Q: The target is methylated-DNA--protein-cysteine methyltransferase from Corynebacterium: MLRTIDTPIGPLLLTADADGLSRVDFVAVQLGRRETSKVRGEVRNDRDGASTGRRDTKKVRNEVSGGVHGGIDKRGADILDAAQEQLAEYFAGRRREFDLPLNPAPTTKFRAQIHAQLDTIGYGEISSYGELAAAVGRPAATRAVGTACGANPLPIIRPCHRVLRSDGSLGGYAGGLDIKRFLLALEEN

The starting binder is a nanobody, with each chain numbered sequentially rather than by antibody convention: EVQLVESGGGLVQPGRSLTLSCAASGFTVSNSSTGWYRQAPGKQRELVAAISSGFTKYADSVKGRFTISRDNAKNSIYLQMNSLRPEDTALYYCAKFKGGFYTALDLGGLAYWGQGTQVTVSS

The predicted pose of the binder on its target:
Amino acid sequence: MLRTIDTPIGPLLLTADADGLSRVDFVAVQLGRRETSKVRGEVRNDRDGASTGRRDTKKVRNEVSGGVHGGIDKRGADILDAAQEQLAEYFAGRRREFDLPLNPAPTTKFRAQIHAQLDTIGYGEISSYGELAAAVGRPAATRAVGTACGANPLPIIRPCHRVLRSDGSLGGYAGGLDIKRFLLALEEN
Amino acid sequence: EVQLVESGGGLVQPGRSLTLSCAASGFTVSNSSTGWYRQAPGKQRELVAAISSGFTKYADSVKGRFTISRDNAKNSIYLQMNSLRPEDTALYYCAKFKGGFYTALDLGGLAYWGQGTQVTVSS
């Protein structure tokens, strides 16, 4: 179940099921573009000064399932409602901790351990890639920690933006460094 | 400092009910993800029930028999255990999840733990 929400850092795509929120994705706004045209035997070389057809209907959408499949669909929708509300409170400076059920897709044991360590970095606090590597018993694995942070399926909720290089520089961020700076600045208050 | 103090354990006959309580301090239960875990002798600690923002999760072995709840005025978490069975015999722990998410423990996550309260179900 999917929902796009507007935030001060741009749109976020939220994915949830009956067991929890599974993804938060940073979304570039794309209207009426291409989501289907490349993958398959399309049509492009064609002619496309033509305005419409199926392509014209391909803008970013929230697809809403009309069918009720017992409580499972409602529970996923209720989880998205809670996530949307809590993210709005966070960006308004009124929430410092999230209280949500999470169900991210399975990943490697190492990545799961790093993602769990993100939960120990409090609001307005900072850790380093080296500190996370040491915390999981692999102090030499700082580069692998950076890769694991970039693979975090639940940014903001699990705070990979709070991880910096040891010299205080930002390193990388899946949403880009402008978003990382924004989140850090928001949490300084 | 986060503290969790469990109470309400005891010896009960199969089929009876028991309520466990967990008094919390150092955090507000209404804003936190919390849960109950249990450990039987010779077994690993396992999830019994968890609650986040009103959403609950239960182990399959306790669904329909156990209910987790929070009391914000008393800053406490409860586990209502109905239709108790001998296999429910265990040391029961209250937990506060460090990430505010009960699924974090399935993925290697961390929690604060109480000392536990013993539940023994035997005829």

How does it sit?

A: Every structure and binding effect here is computed, with nothing measured experimentally. The nanobody centres on a target loop running from Asp99 to Leu102. Binder Ser33 and Ser53 hydrogen-bond to target Asp99, and framework Arg70 forms a salt bridge with it. CDR2 and CDR3 both rest against target Pro101, while binder Thr103 holds the backbone of target Leu102.

Q: What does tryptophan in place of the binder's Phe101 do?

A: This CDR3 phenylalanine grazes target Leu100 and Leu102. The design ranks lower than the start. Tryptophan lies against target Pro101 and binder Ser32 gains a hydrogen bond to target Asp99, so the contacts do not explain the predicted loss.

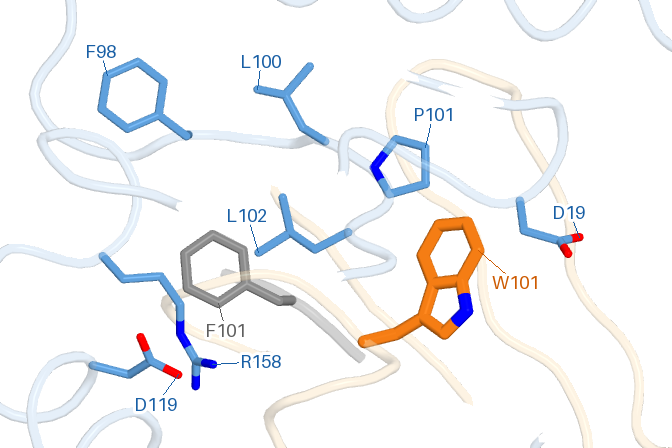
Tryptophan (orange) in place of Phe101 (gray), with target residues in blue, including Leu100, Pro101 and Leu102. The close-ups each come from a single predicted structure, whose polar contacts are dashed; the discussion ignores those that don't recur across predictions.

Q: And tryptophan in place of Leu107, also in CDR3?

A: The leucine has no lasting target contact. Computed binding goes down. Tryptophan only brushes target Ala112, probably too little to repay its bulk.

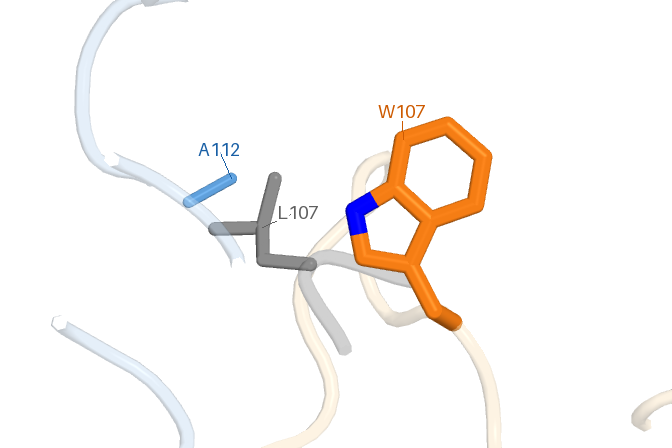
Tryptophan in place of Leu107 near target Ala112, with the old binder overlaid on the new pose.

Q: What about arginine in place of Ser53 in CDR2?

A: The serine hydrogen-bonds to target Gln86 and sits against target Asp99, bonding to it through the backbone. The change is predicted to be severely damaging. No reliable pose emerges, perhaps because arginine is too long for this spot.

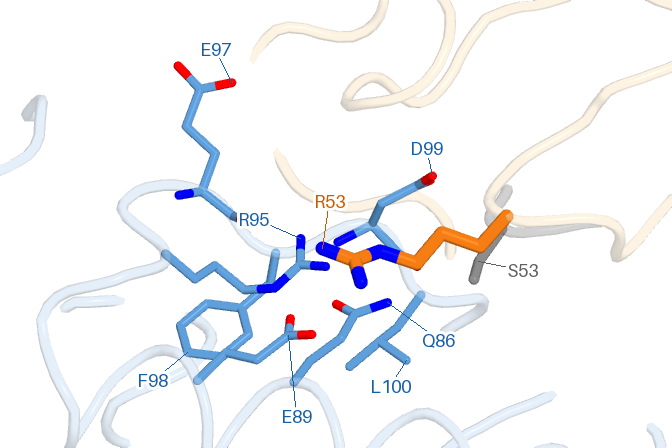
Arginine in place of Ser53, overlaid on the earlier pose, with target Gln86 and Asp99.

Q: How does isoleucine in place of binder Leu107 fare?

A: The leucine has no steady partner on the target. This design ranks lower. Isoleucine finds none either; with both replacements costly, leucine may suit the shape of CDR3 itself.

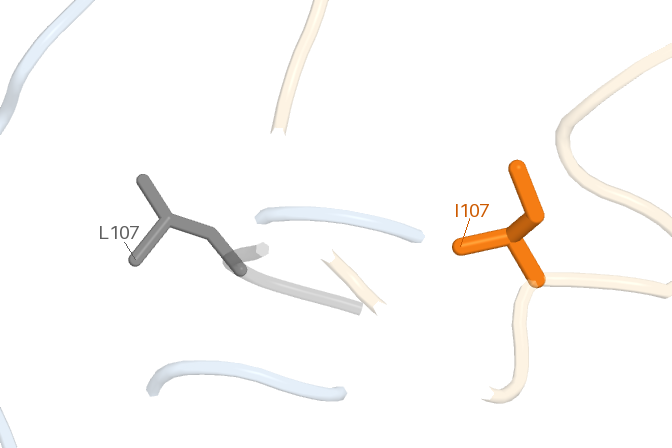
Isoleucine in place of Leu107, with the old binder overlaid on the new pose.

Q: What happens with alanine in place of Ser52 in CDR2?

A: The serine lies against target Asp99, Leu100 and Pro101. Computed binding goes up, making this the current lead. Alanine keeps the latter two contacts, and its methyl group plausibly suits those nonpolar neighbours better. Binder Thr103 now meets target Asp19, while binder Ser53 loses its bond to target Gln86.

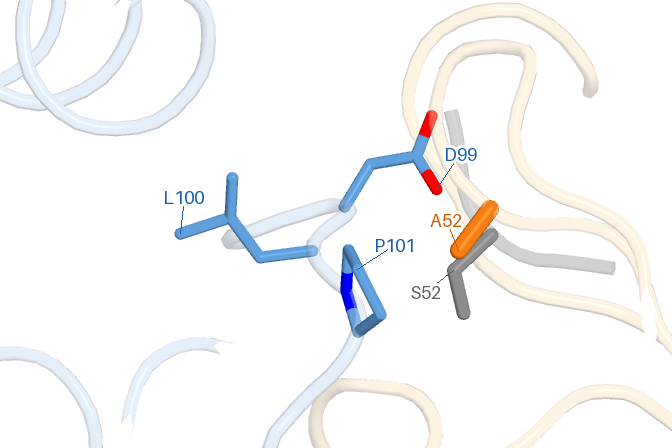
Alanine in place of Ser52, with target Asp99, Leu100 and Pro101.

Q: And glutamine in place of Ala104 in CDR3?

A: The alanine just reaches target Asn103. The result is a predicted loss against the current lead. Glutamine hydrogen-bonds to target Asp19, but that may not offset fixing a flexible side chain and displacing its water.

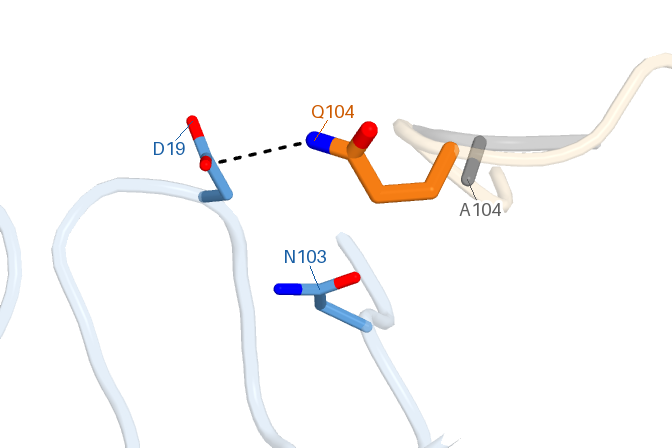
Glutamine in place of Ala104, with target Asp19 and Asn103.

Q: What about valine in place of Tyr102 in CDR3?

A: In the current lead, the tyrosine contacts target Leu102, Pro104, Asp119 and Arg158, hydrogen-bonding to the last two. The design ranks higher and takes over as the current lead. Valine keeps only target Leu102, and binder Thr103 leaves target Asp19. The lost contacts do not explain the gain, though a compact hydrophobic group may fit more easily.

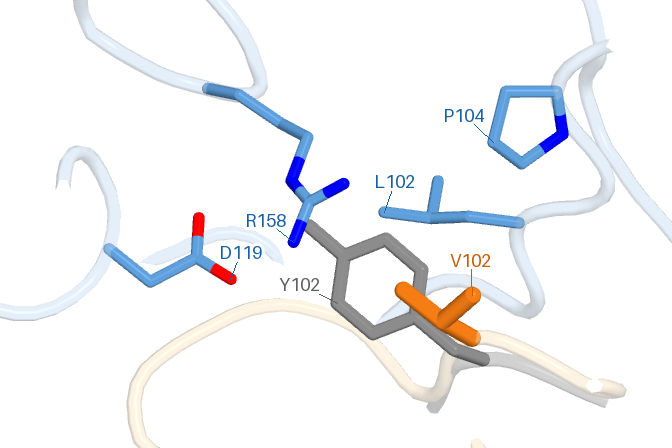
Valine in place of Tyr102, with target Leu102, Pro104, Asp119 and Arg158.

Q: Next door in CDR3, what does leucine in place of Thr103 do?

A: The threonine pairs backbone to backbone with target Leu102 and adds a side-chain hydrogen bond to that same backbone. Computed binding falls sharply. Leucine keeps the pairing and touches target Asp19, but lacks the hydroxyl, which likely matters.

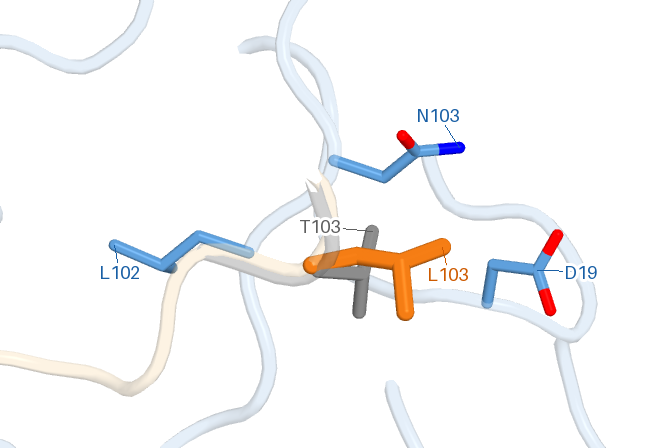
Leucine in place of Thr103, with target Asp19, Leu102 and Asn103.

Q: And alanine in place of binder Ser53?

A: The serine now rests on target Asp99, with a backbone hydrogen bond to it. The change is predicted to be tolerated, ranking about level, and is not carried forward. Alanine keeps both contacts, suggesting that small size matters here more than the hydroxyl.

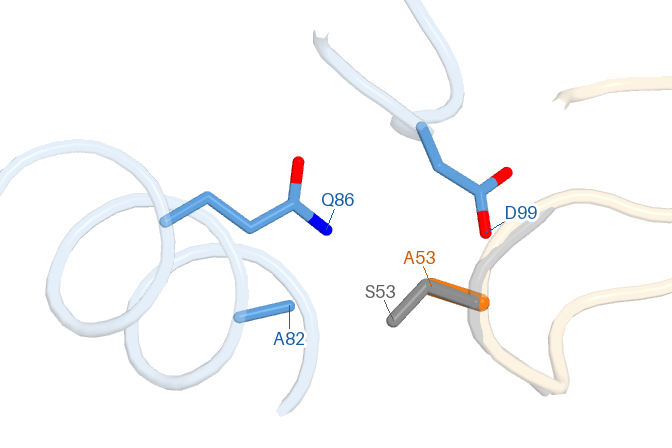
Alanine in place of Ser53, with target Ala82, Gln86 and Asp99.

Q: In CDR1, how does phenylalanine in place of Ser32 fare?

A: The serine lightly touches target Glu97 and Asp99. The design ranks far lower. Its placement is uncertain, and a large nonpolar ring probably fits poorly beside these acidic residues.

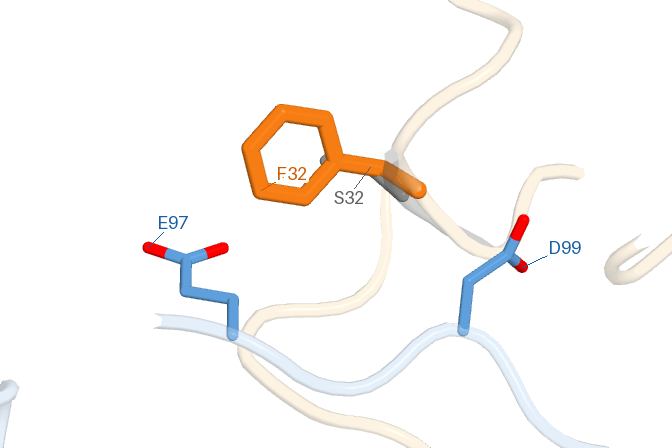
Phenylalanine in place of Ser32, with target Glu97 and Asp99.

Q: What about serine in place of binder Val102?

A: The valine leans on target Leu102. The change is predicted to weaken binding greatly. Serine hardly reaches that leucine, and added packing by binder Ala52, Phe55 and Phe101 apparently cannot replace the hydrophobic contact.

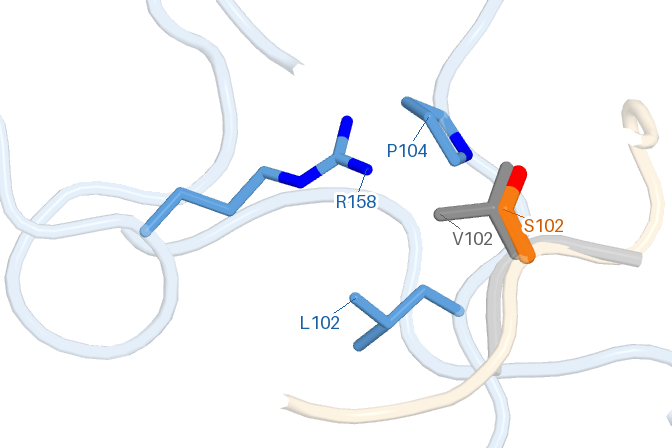
Serine in place of Val102, with target Leu102, Pro104 and Arg158.

Q: And serine in place of binder Thr103?

A: The threonine hydrogen-bonds to the backbone of target Leu102. This design ranks lower. Despite its hydroxyl, serine holds no steady contact, although binder Thr56 gains a backbone bond to target Arg75. Threonine's methyl branch may keep its hydroxyl oriented.

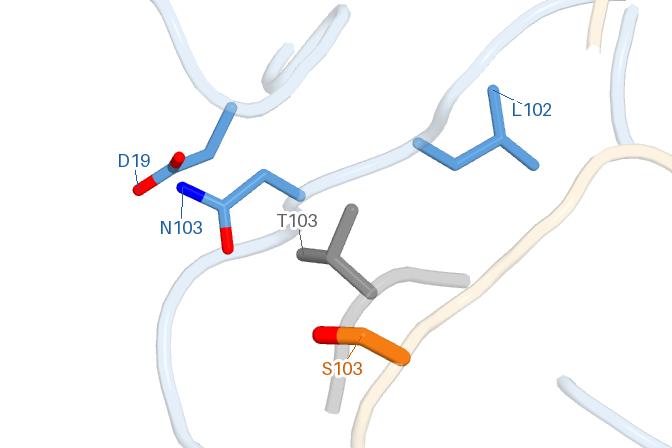
Serine in place of Thr103, with target Asp19, Leu102 and Asn103.

Q: What does leucine in place of Ser30 in CDR1 do?

A: The serine only skims target Asp99. The change brings a large predicted loss. Leucine skims the same residue, so the contacts leave this unexplained.

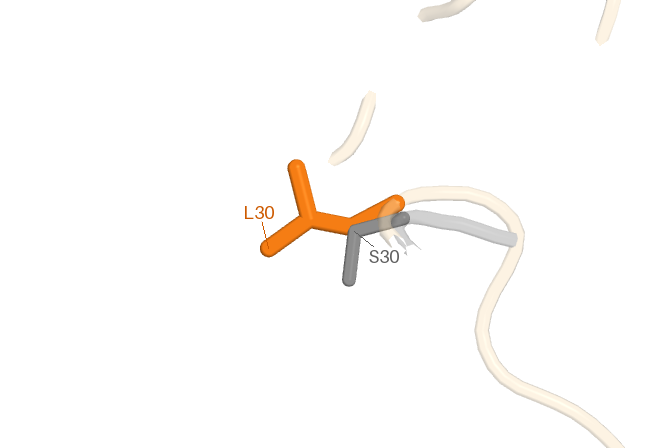
Leucine in place of binder Ser30.

Q: How about arginine in place of binder Thr103?

A: The threonine grips target Leu102 with both backbone and hydroxyl. Computed binding goes down steeply. Arginine merely brushes target Asp19, Leu102 and Asn103. CDR2 gains contacts, but the lost hydrogen bonds probably outweigh them.

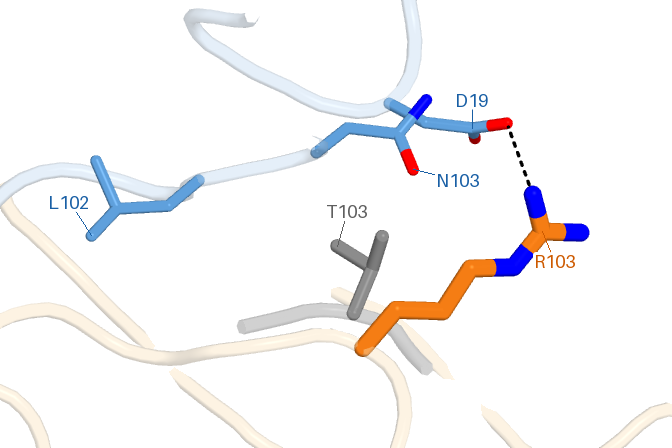
Arginine in place of Thr103, with target Asp19, Leu102 and Asn103.

Q: And proline in place of Lys98 in CDR3?

A: The lysine lies against Asp119 and Thr120 on a target helix. The design ranks far lower. No dependable pose is found; proline removes the positive charge and restricts the backbone, either of which could be responsible.

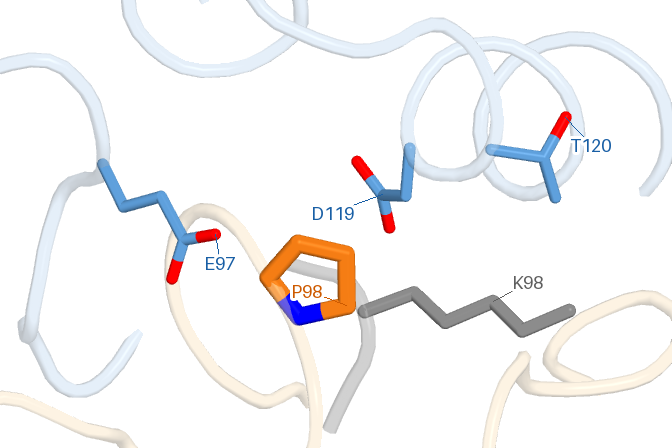
Proline in place of Lys98, with target Glu97, Asp119 and Thr120.

Q: What happens with aspartate in place of Leu105 in CDR3?

A: The leucine makes no persistent target contact. The change is predicted to be advantageous, and this becomes the current lead. Aspartate makes none either, but binder Phe55 and Thr103 now settle against target Asp19. The effect seems indirect, perhaps because a water-friendly side chain favors a different loop shape.

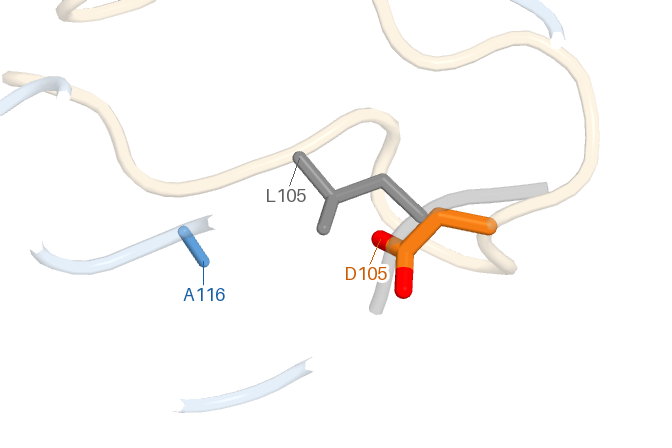
Aspartate in place of Leu105, with target Ala116.

Q: What about alanine in place of binder Val102?

A: The valine sits against target Leu102. The predicted loss is large. No reliable pose remains, and as with serine, the side chain probably offers too little hydrophobic surface.

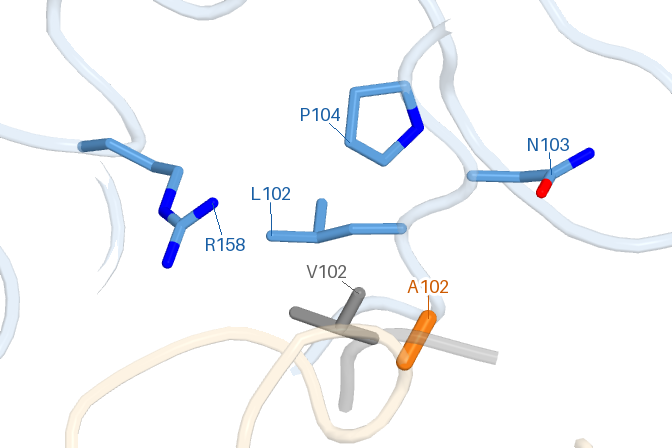
Alanine in place of Val102, with target Leu102, Asn103, Pro104 and Arg158.

Q: Which design ranks highest overall?

A: The one with alanine in place of Ser52, valine in place of Tyr102 and aspartate in place of Leu105. It ranks far above the start, with a confidently predicted interface: EVQLVESGGGLVQPGRSLTLSCAASGFTVSNSSTGWYRQAPGKQRELVAAIASGFTKYADSVKGRFTISRDNAKNSIYLQMNSLRPEDTALYYCAKFKGGFVTADDLGGLAYWGQGTQVTVSS

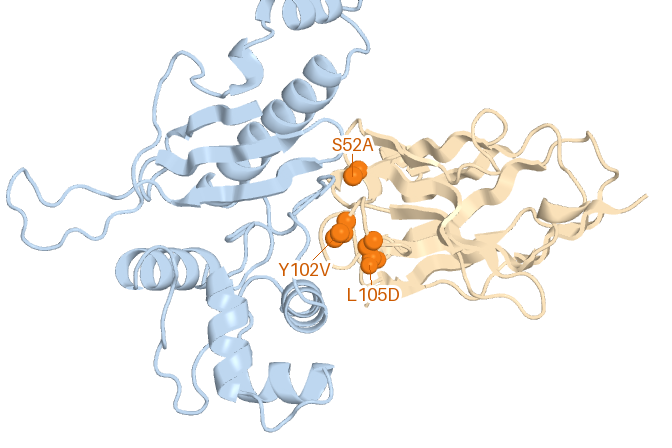
The final complex, with the target pale blue, the binder pale orange and the changed side chains as orange spheres.

Q: What does this target want from a binder?

A: The predictions favor a close fit along the target loop from Glu97 to Leu102. Its acids take polar and positive partners: binder Ser32 and Lys96 meet target Glu97, while binder Ser33 and Arg70 meet target Asp99. Its backbone pairs with that of binder Phe101 and Thr103. At the edges, binder Phe55 covers target Asp19, Arg75 and Pro101, and binder Lys98 and Leu110 rest on the helix bearing target Ala116 and Asp119.

On the binder, the predictions favor alanine at 52, a small residue at 53, a compact branched hydrophobe at 102, threonine at 103 and aspartate over leucine at 105. They disfavor bulk at 30, 32 and 53, proline at 98 and shrinking Val102, and less strongly, enlarging Phe101 or Ala104 or replacing Leu107. Extra contacts alone are a poor guide to predicted binding.